A histidine on one of the target's helices lies where a tryptophan, a tyrosine and an aspartate of the starting nanobody converge. The target is a DJ-1/PfpI family protein from Pseudomonadota, possibly a single domain of it. All structures and binding outcomes here come from computation, and none from measurement.

Target sequence: MKLSDVLADGFDAIFYPGGHGPLWDLAEDADSKSLIETFASSDRLVGAVCHAPAVFRHTEGADGKPLVSGKTVTGFINTEEEGVSLTDVVPFLVEDMLKSNGGDYKKGDDWASFVVTDGKLVTGQNPTSSEDAAKKLLALI

Starting nanobody (VHH): QVQLQESGGGLVQAGGSLRLSCAASGSISSTYGVTWYRQAPGKQREWVATMYPPGYPDYASSVEGRFTLSRDNAKNTVYLQMNSLKPEDTAVYYCNLGERYEHYWGQGTQVTVSS

Structure prediction before any mutation:
């Protein structure tokens, strides 16, 4: 199922699950960027865990600044990427990208569940955070 | 000290299957990641798949849908089931175990896929 198919359903929320894929494809995908910006501008819920916050790399808020600028966010932390020996494999590090886009980056211990919410934006640090992130997203609907 | 042993490689016809094992021995915490890489002659190592703690799999796009990770915590072993093998999957396959700040590598196991 393609990302644009999810958009067409008009749901209250979107959720980007983890995995390294978003670093190479979704972060640069114009449809994904447009989807996120549409959900944010229409005050709908956006969730992302692990590496999936990579999808925010190029997204903008209404003011033309990065969508995550000034927002409390998390994602796959640099020490976790090193812990699976992928620091030199990935095209960019999620933690660094979120910080450089002006996010108020927060993190917990390696591999521990860690989820933050800022308004309608829910982000989780790692795969262990996925269930808690999904629960928090659902509670906001 | 942790020791890793890859096994399960071999010669197989295109379209066939192999199951690789990455078995760890020694003193290991229950929180570790396992990453499979492969390296063909004259090429750089290529990421194949990662089993994140506590057991979440992730795959490179070139193998997704064909390769499957699984884990046996009682044996400290991660398996890579490789189906629908192609000649371009020919490589030495290595596993890496990441535990906190320590990384351990196996010696590798050869996979050869003939057309």
């Amino acid at each position: 199922m393609k990302l644009s198919d999810v958009l067409a359903d008009g749901f209250d929320a979107i959720f980007y699950p983890g995995g390294h894929g978003p670093l190479w494809d979704l972060a640069e995908d114009a449809d994904s960027k447009s989807l996120i910006e549409t959900f944010a501008s229409s005050d709908r819920l956006v969730g992302a865990v692990c590496h999936a916050p990579a999808v925010f790399r190029h997204t903008e808020g209404a003011d033309g600044k990065p969508l995550v600028s000034g927002k409390t966010v998390t994602g796959f932390i640099n020490t976790e990427e090193e812990g699976v020996s992928l620091t030199d494999v990935v095209p960019f590090l999620v933690e660094d990208m979120l910080k450089s886009n002006g996010g108020d980056y927060k993190k917990g211990d390696d591999w521990a569940s860690f989820v933050v919410t800022d308004g309608k934006l829910v982000t989780g640090q790692n795969p262990t955070s996925s269930e808690d992130a999904a629960k928090k997203l659902l509670a906001l609907i | 000290q942790v020791q890793l042993q890859e096994s399960g490689g071999g010669l197989v016809q295109a379209g066939g299957s192999l199951r690789l094992s990455c078995a760890a021995s020694g003193s290991i915490s229950s929180t570790y990641g396992v990453t499979w890489y492969r390296q063909a002659p004259g090429k750089q190592r290529e990421w194949v798949a990662t089993m994140y703690p506590p057991g979440y799999p992730d795959y490179a796009s070139s193998v997704e849908g064909r390769f499957t990770l699984s884990r046996d915590n009682a044996k400290n072993t991660v398996y890579l089931q490789m189906n629908s093998l192609k000649p371009e999957d020919t490589a030495v396959y290595y596993c890496n175990l990441g535990e906190r700040y320590e990384h351990y590598w196996g010696q590798g196991t050869q996979v050869t896929v003939s057309s």

Numbering runs sequentially along each chain, without an antibody scheme. Each candidate makes one mutation in the parent, the best nanobody so far, and is compared with it.

## Candidate 1: position 52

Tryptophan goes in place of Tyr52, a CDR2 residue that hydrogen-bonds to target His20 and nestles among target His51, Phe76, Val84, Trp111 and Pro127. The mutation is computed to be strongly unfavorable, and the parent stays. No reliable binding arrangement emerges, perhaps because the larger, hydroxyl-free ring suits this pocket poorly.

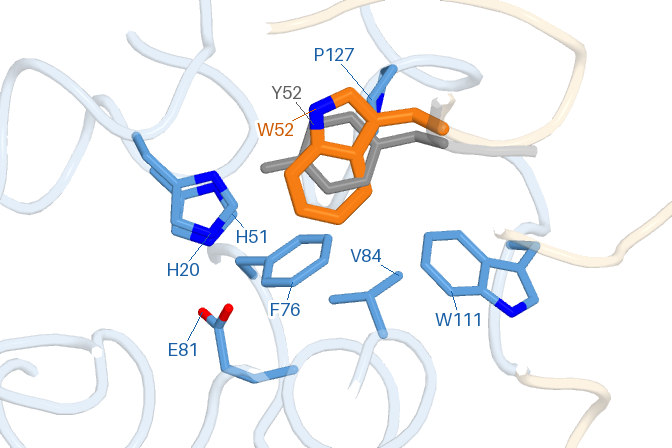
Tryptophan in place of Tyr52 near target His20, His51 and Trp111, with the old side chain gray, the new one orange and target residues blue. Throughout, dashed lines are the polar contacts of just the one model drawn; the discussion ignores those that don't recur across predictions.

## Candidate 2: position 50

This candidate has proline in place of CDR2's Thr50, which rests against target Val84. It is computed to be favorable and becomes the parent. Proline meets target Leu86 instead, and the nanobody's framework Trp47 gains contact with target Val89. A rigid, nonpolar ring plausibly suits this hydrophobic stretch of loop.

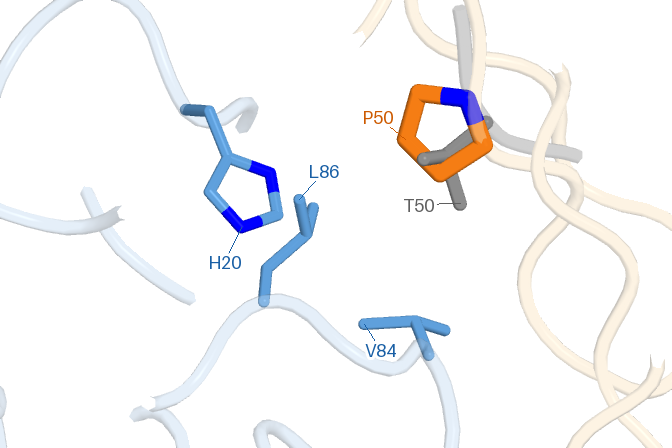
Proline in place of Thr50, with target His20, Val84 and Leu86.

## Candidate 3: position 31

Thr31 in CDR1 only grazes target Trp111. Serine in its place is computed to be neutral, so the parent is kept. The contact remains marginal, suggesting that threonine's methyl group adds little.

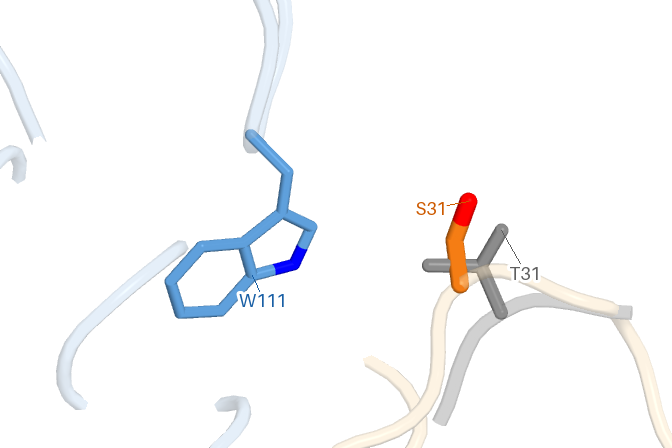
Serine in place of Thr31, beside target Trp111.

## Candidate 4: position 56

Phenylalanine goes in place of Tyr56, whose ring lies against target Pro127 and Thr128 from CDR2. The computed effect is negligible, and tyrosine stays. Phenylalanine keeps the same contacts, so the ring seems to matter more than the hydroxyl.

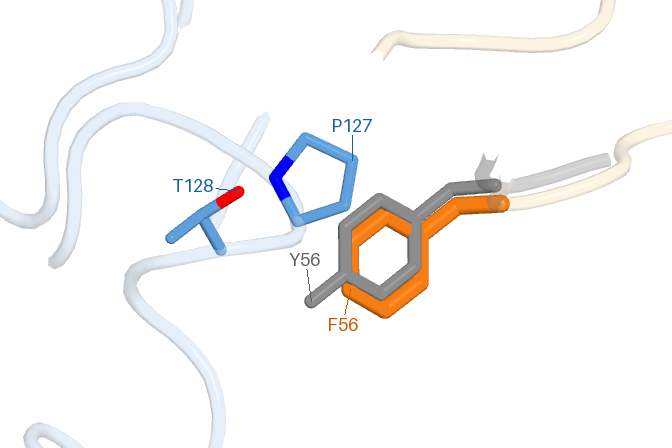
Phenylalanine in place of Tyr56, with target Pro127 and Thr128.

## Candidate 5: position 31

Here isoleucine stands in place of Thr31, at the fringe of target Trp111. This is computed to be highly unfavorable and is dropped. The complex cannot be modelled with confidence, which so faint a contact does not explain. Since serine is tolerated, CDR1 may need something small or polar here.

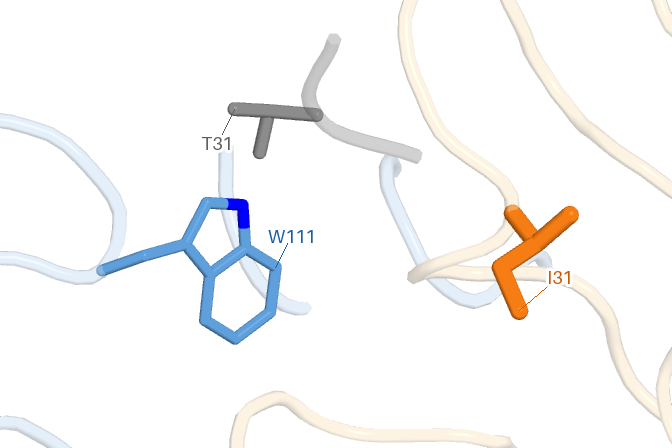
Isoleucine in place of Thr31, overlaid on the parent's pose beside target Trp111.

## Candidate 6: position 100

Arg100 in CDR3 forms a salt bridge with target Asp110. With histidine in its place, the outcome is computed to be about the same, and the parent stands. Histidine makes no lasting contact with the target, so the salt bridge appears dispensable.

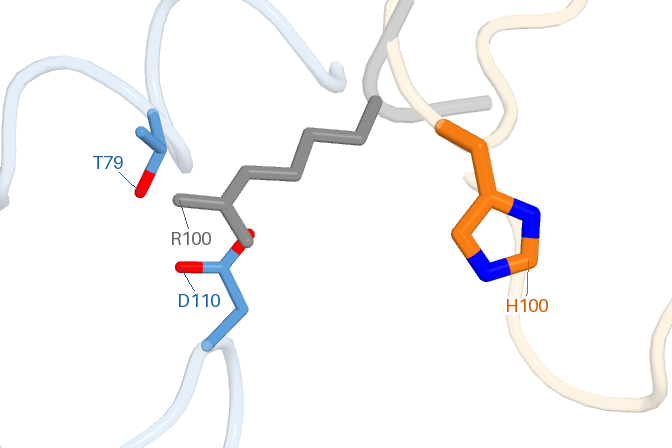
Histidine in place of Arg100, with target Thr79 and Asp110.

## Candidate 7: position 35

The mutation is leucine in place of Thr35, a CDR1 residue hydrogen-bonded to the backbone of target Val84. It is computed to be favorable and is carried forward. Leucine settles against target Ser85 and Leu86. Meanwhile, the nanobody's Tyr37 loses its hydrogen bond to the target Ser85 backbone and its contact with Leu86, and its Trp47 leaves target Val89. Nonpolar contact with this loop apparently outweighs those losses.

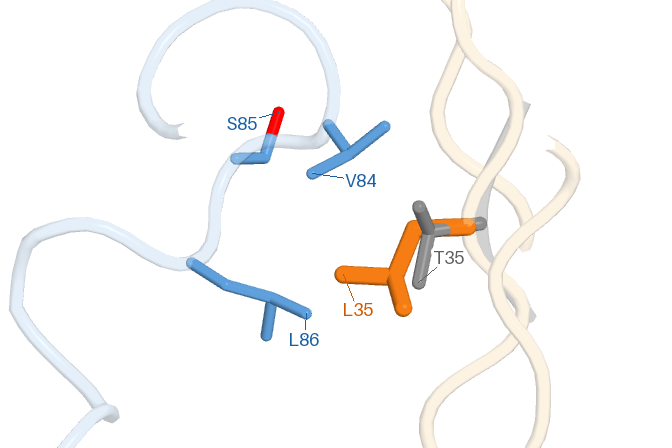
Leucine in place of Thr35, with target Val84, Ser85 and Leu86.

## Candidate 8: position 96

Histidine goes in place of Asn96, which hydrogen-bonds to target Ser85 from CDR3. The computed outcome is unchanged, and asparagine remains. The new ring leans on that serine without the bond, and the nanobody's His103 loses its own hold there, while its Pro50 gains contact with target Val84. These shifts may offset one another.

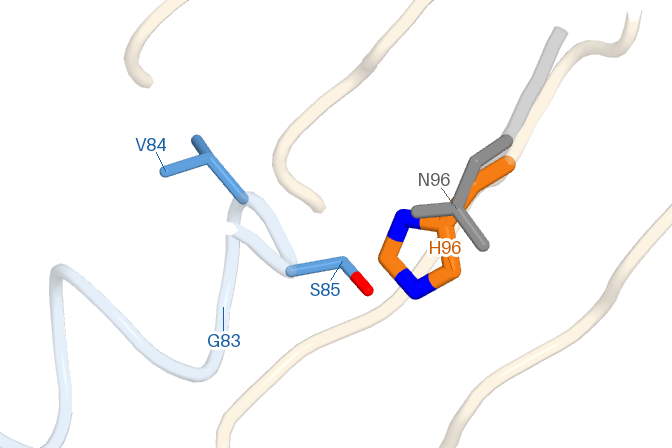
Histidine in place of Asn96, with target Gly83, Val84 and Ser85.

## Candidate 9: position 99

Glu99 in CDR3 just brushes target Glu82 and Gly83. Serine in its place is computed to be favorable, giving a new parent. Serine touches them just as lightly, so contacts do not account for the gain. One possibility is relief of charge repulsion near target Glu82.

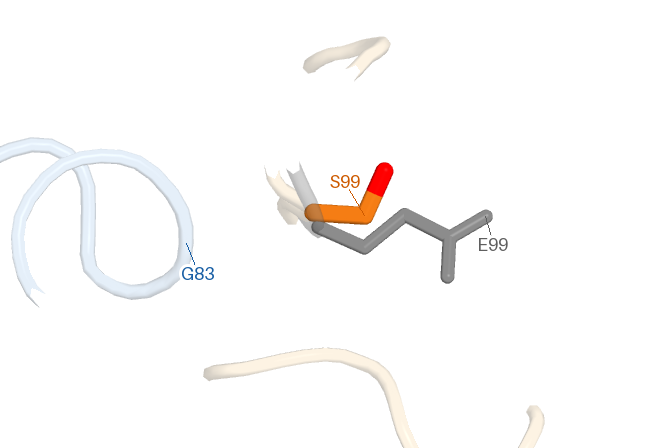
Serine in place of Glu99, beside target Gly83.

## Candidate 10: position 50

Threonine returns in place of Pro50, which sits against target Leu86. The reversal is computed to be strongly unfavorable, so proline is retained. Threonine shifts back to target Val84, and the nanobody's Asp58 gains a hydrogen bond to the target His20 side chain. That bond seems a poor trade for proline's rigidity and its contact with the leucine.

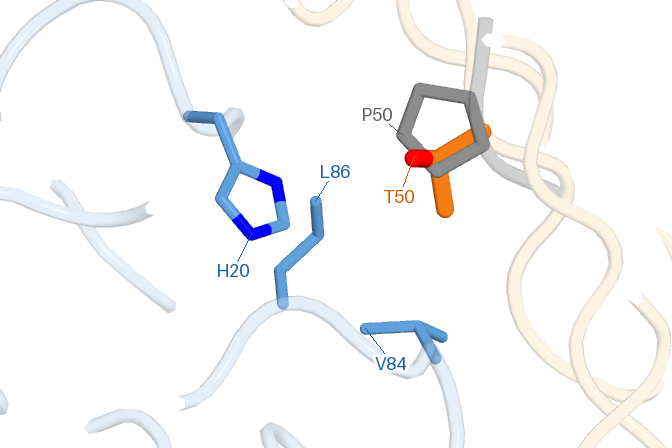
Threonine in place of Pro50, with target His20, Val84 and Leu86.

## Candidate 11: position 98

This candidate carries asparagine in place of Gly98, a CDR3 residue in slight contact with target Gly83. It is computed to be very unfavorable and is set aside. Asparagine presses on that glycine and hydrogen-bonds to target Ser85, while the nanobody's His103 no longer rests against the serine. The side chain may crowd its neighbors or disturb a loop shape that depends on glycine.

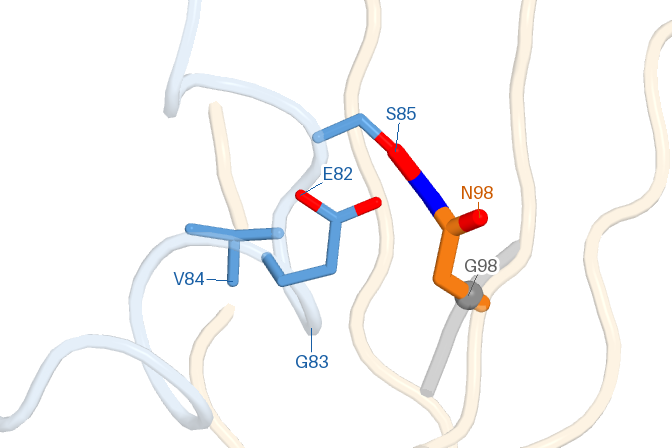
Asparagine in place of Gly98, with target Glu82, Gly83 and Ser85.

## Candidate 12: position 58

Asp58 in CDR2 touches target Gly19 and hydrogen-bonds to the backbone of target His20. Tyrosine in its place is computed to be highly unfavorable, and the parent holds. The ring spreads over target Gly18, Gly19 and Pro127 without that bond, and the nanobody's Tyr52 picks up contact with target Cys50 and a hydrogen bond to His51. Losing a compact partner for the backbone probably costs more than these contacts return.

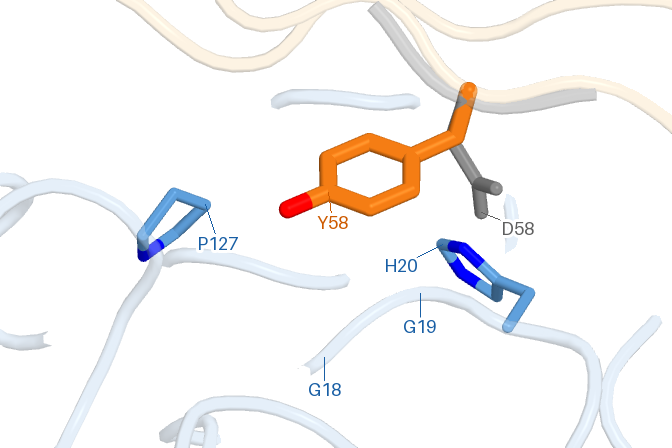
Tyrosine in place of Asp58, with target Gly18, Gly19, His20 and Pro127.

## Candidate 13: position 100

Lysine goes in place of Arg100, which in this parent lies against and hydrogen-bonds to target Thr79, besides pairing with target Asp110. The mutation is computed to be neutral and is not adopted. Lysine retains only the nonbonded contact with the threonine. As with histidine, the polar interactions seem to count for little.

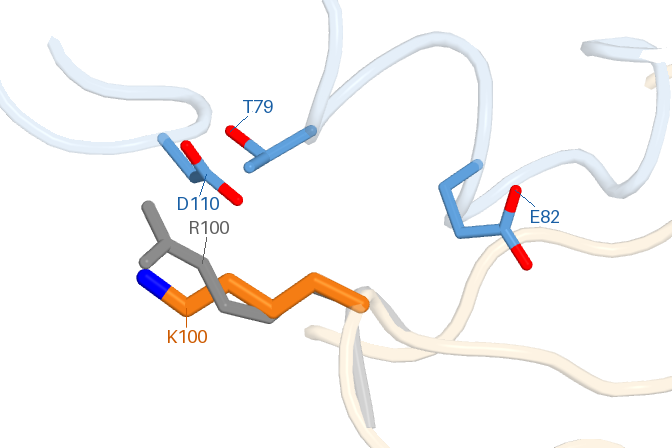
Lysine in place of Arg100, with target Thr79, Glu82 and Asp110.

## Candidate 14: position 35

Leu35 lies against target Ser85 and Leu86, and glutamine now takes its place. The result is computed to be strongly unfavorable, so leucine stays. Glutamine touches target Val84 and hydrogen-bonds to the Gly83 backbone. The nanobody's Tyr37 and Asp58 regain hydrogen bonds, but its Pro50 leaves target Leu86 and its His103 stops resting on target Glu82. Taken with threonine, this suggests that nonpolar cover for the target leucine is worth more than extra hydrogen bonds.

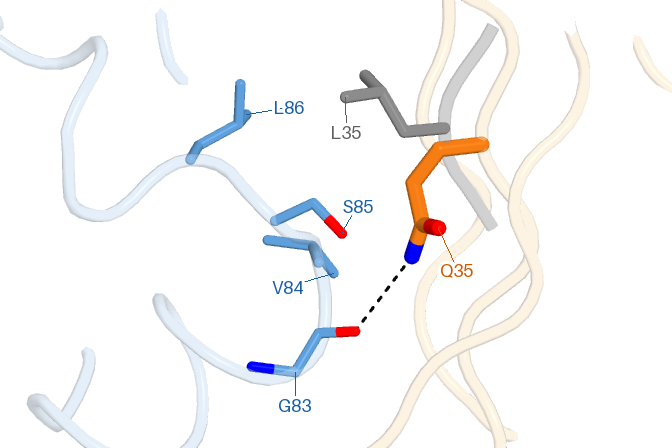
Glutamine in place of Leu35, with target Gly83, Val84, Ser85 and Leu86.

## Candidate 15: position 56

Tryptophan stands in place of Tyr56, over target Pro127 and Thr128. Little difference is computed, and the parent is kept. Tryptophan preserves the contacts and adds a hydrogen bond to the threonine. All three rings appear to cover this patch about equally well.

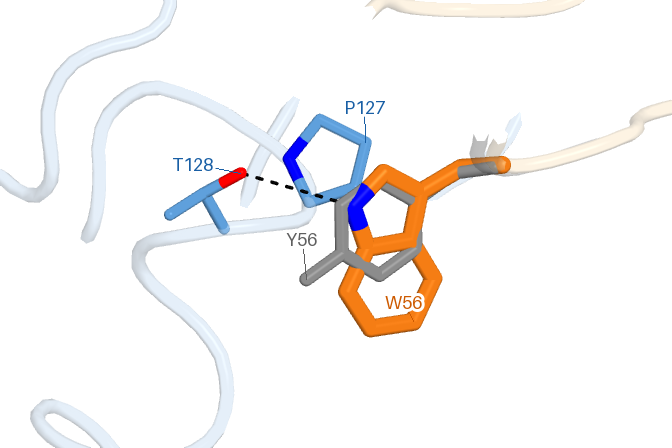
Tryptophan in place of Tyr56, with target Pro127 and Thr128.

## Candidate 16: position 52

Tryptophan in place of Tyr52 is tried on the current parent, where tyrosine occupies its pocket and hydrogen-bonds to both the backbone and side chain of target His20. It is computed to be very unfavorable and is discarded. This time the ring is modelled in the pocket and also reaches target Cys50, but the hydrogen bonds are gone. Extra bulk apparently cannot replace the hydroxyl.

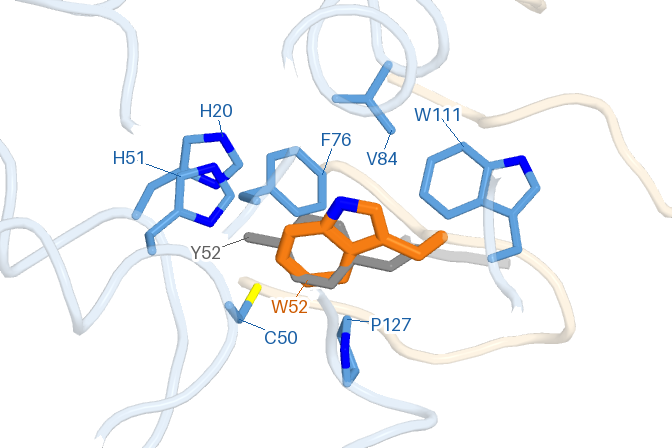
Tryptophan in place of Tyr52, among target His20, Cys50, His51, Phe76 and Trp111.

## Candidate 17: position 96

The mutation is glutamine in place of Asn96, a hydrogen-bond partner of target Ser85. Its effect is computed to be neutral, leaving the parent in place. Glutamine keeps the bond and also leans on the serine, so the position seems to accept several polar side chains.

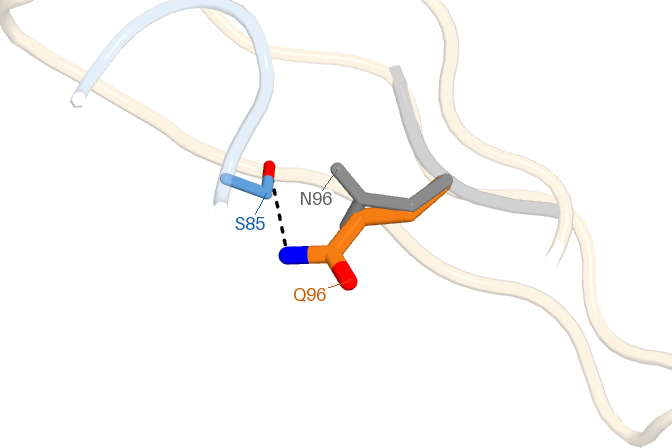
Glutamine in place of Asn96, beside target Ser85.

## Candidate 18: position 52

Arginine goes in place of Tyr52, the ring bonded to target His20 and flanked by target Phe76 and Trp111. This is computed to be strongly unfavorable, and tyrosine is retained. The modelled complex has no dependable arrangement. A flexible, charged chain probably matches this largely aromatic pocket poorly and, like tryptophan, cannot reproduce tyrosine's fit.

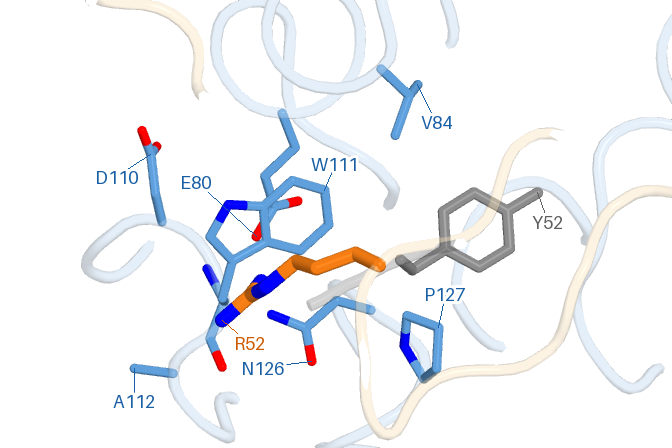
Arginine in place of Tyr52, overlaid on the parent's pose near target Val84, Asp110, Trp111 and Pro127.

## The resulting design

The best design overall is candidate 9, with leucine in place of Thr35, proline in place of Thr50 and serine in place of Glu99. It is computed to be far more favorable than the start, and its interface is modelled with confidence.

Final nanobody: QVQLQESGGGLVQAGGSLRLSCAASGSISSTYGVLWYRQAPGKQREWVAPMYPPGYPDYASSVEGRFTLSRDNAKNTVYLQMNSLKPEDTAVYYCNLGSRYEHYWGQGTQVTVSS

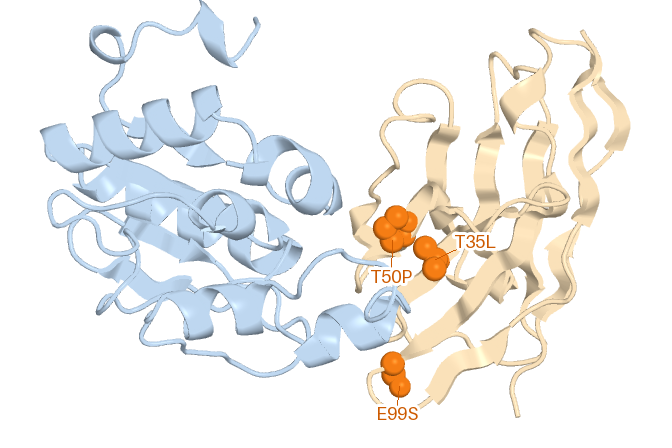
The whole final complex, with the target pale blue, the nanobody pale orange and the side chains that differ from the start as orange spheres.

## What the target wants

The predictions favor tyrosine at nanobody position 52, filling the pocket and hydrogen-bonding to target His20, with a compact Asp58 engaging that histidine's backbone. They also favor nonpolar residues around target Leu86: leucine at 35 and proline at 50, alongside Trp47. The nanobody's Pro53 against target Trp111 and its His103 against target Glu82 and Ser85 add to the interface, though neither they nor Trp47 are varied.

In CDR3, the predictions prefer glycine at 98 and serine over glutamate at 99. There is latitude for any tested aromatic ring at 56, for asparagine, glutamine or histidine at 96, and for arginine, lysine or histidine at 100.

They argue against tryptophan or arginine at 52, polar residues at 35 or 50, tyrosine at 58, asparagine at 98 and isoleucine at 31. An added hydrogen bond is not enough on its own to improve predicted binding at this site.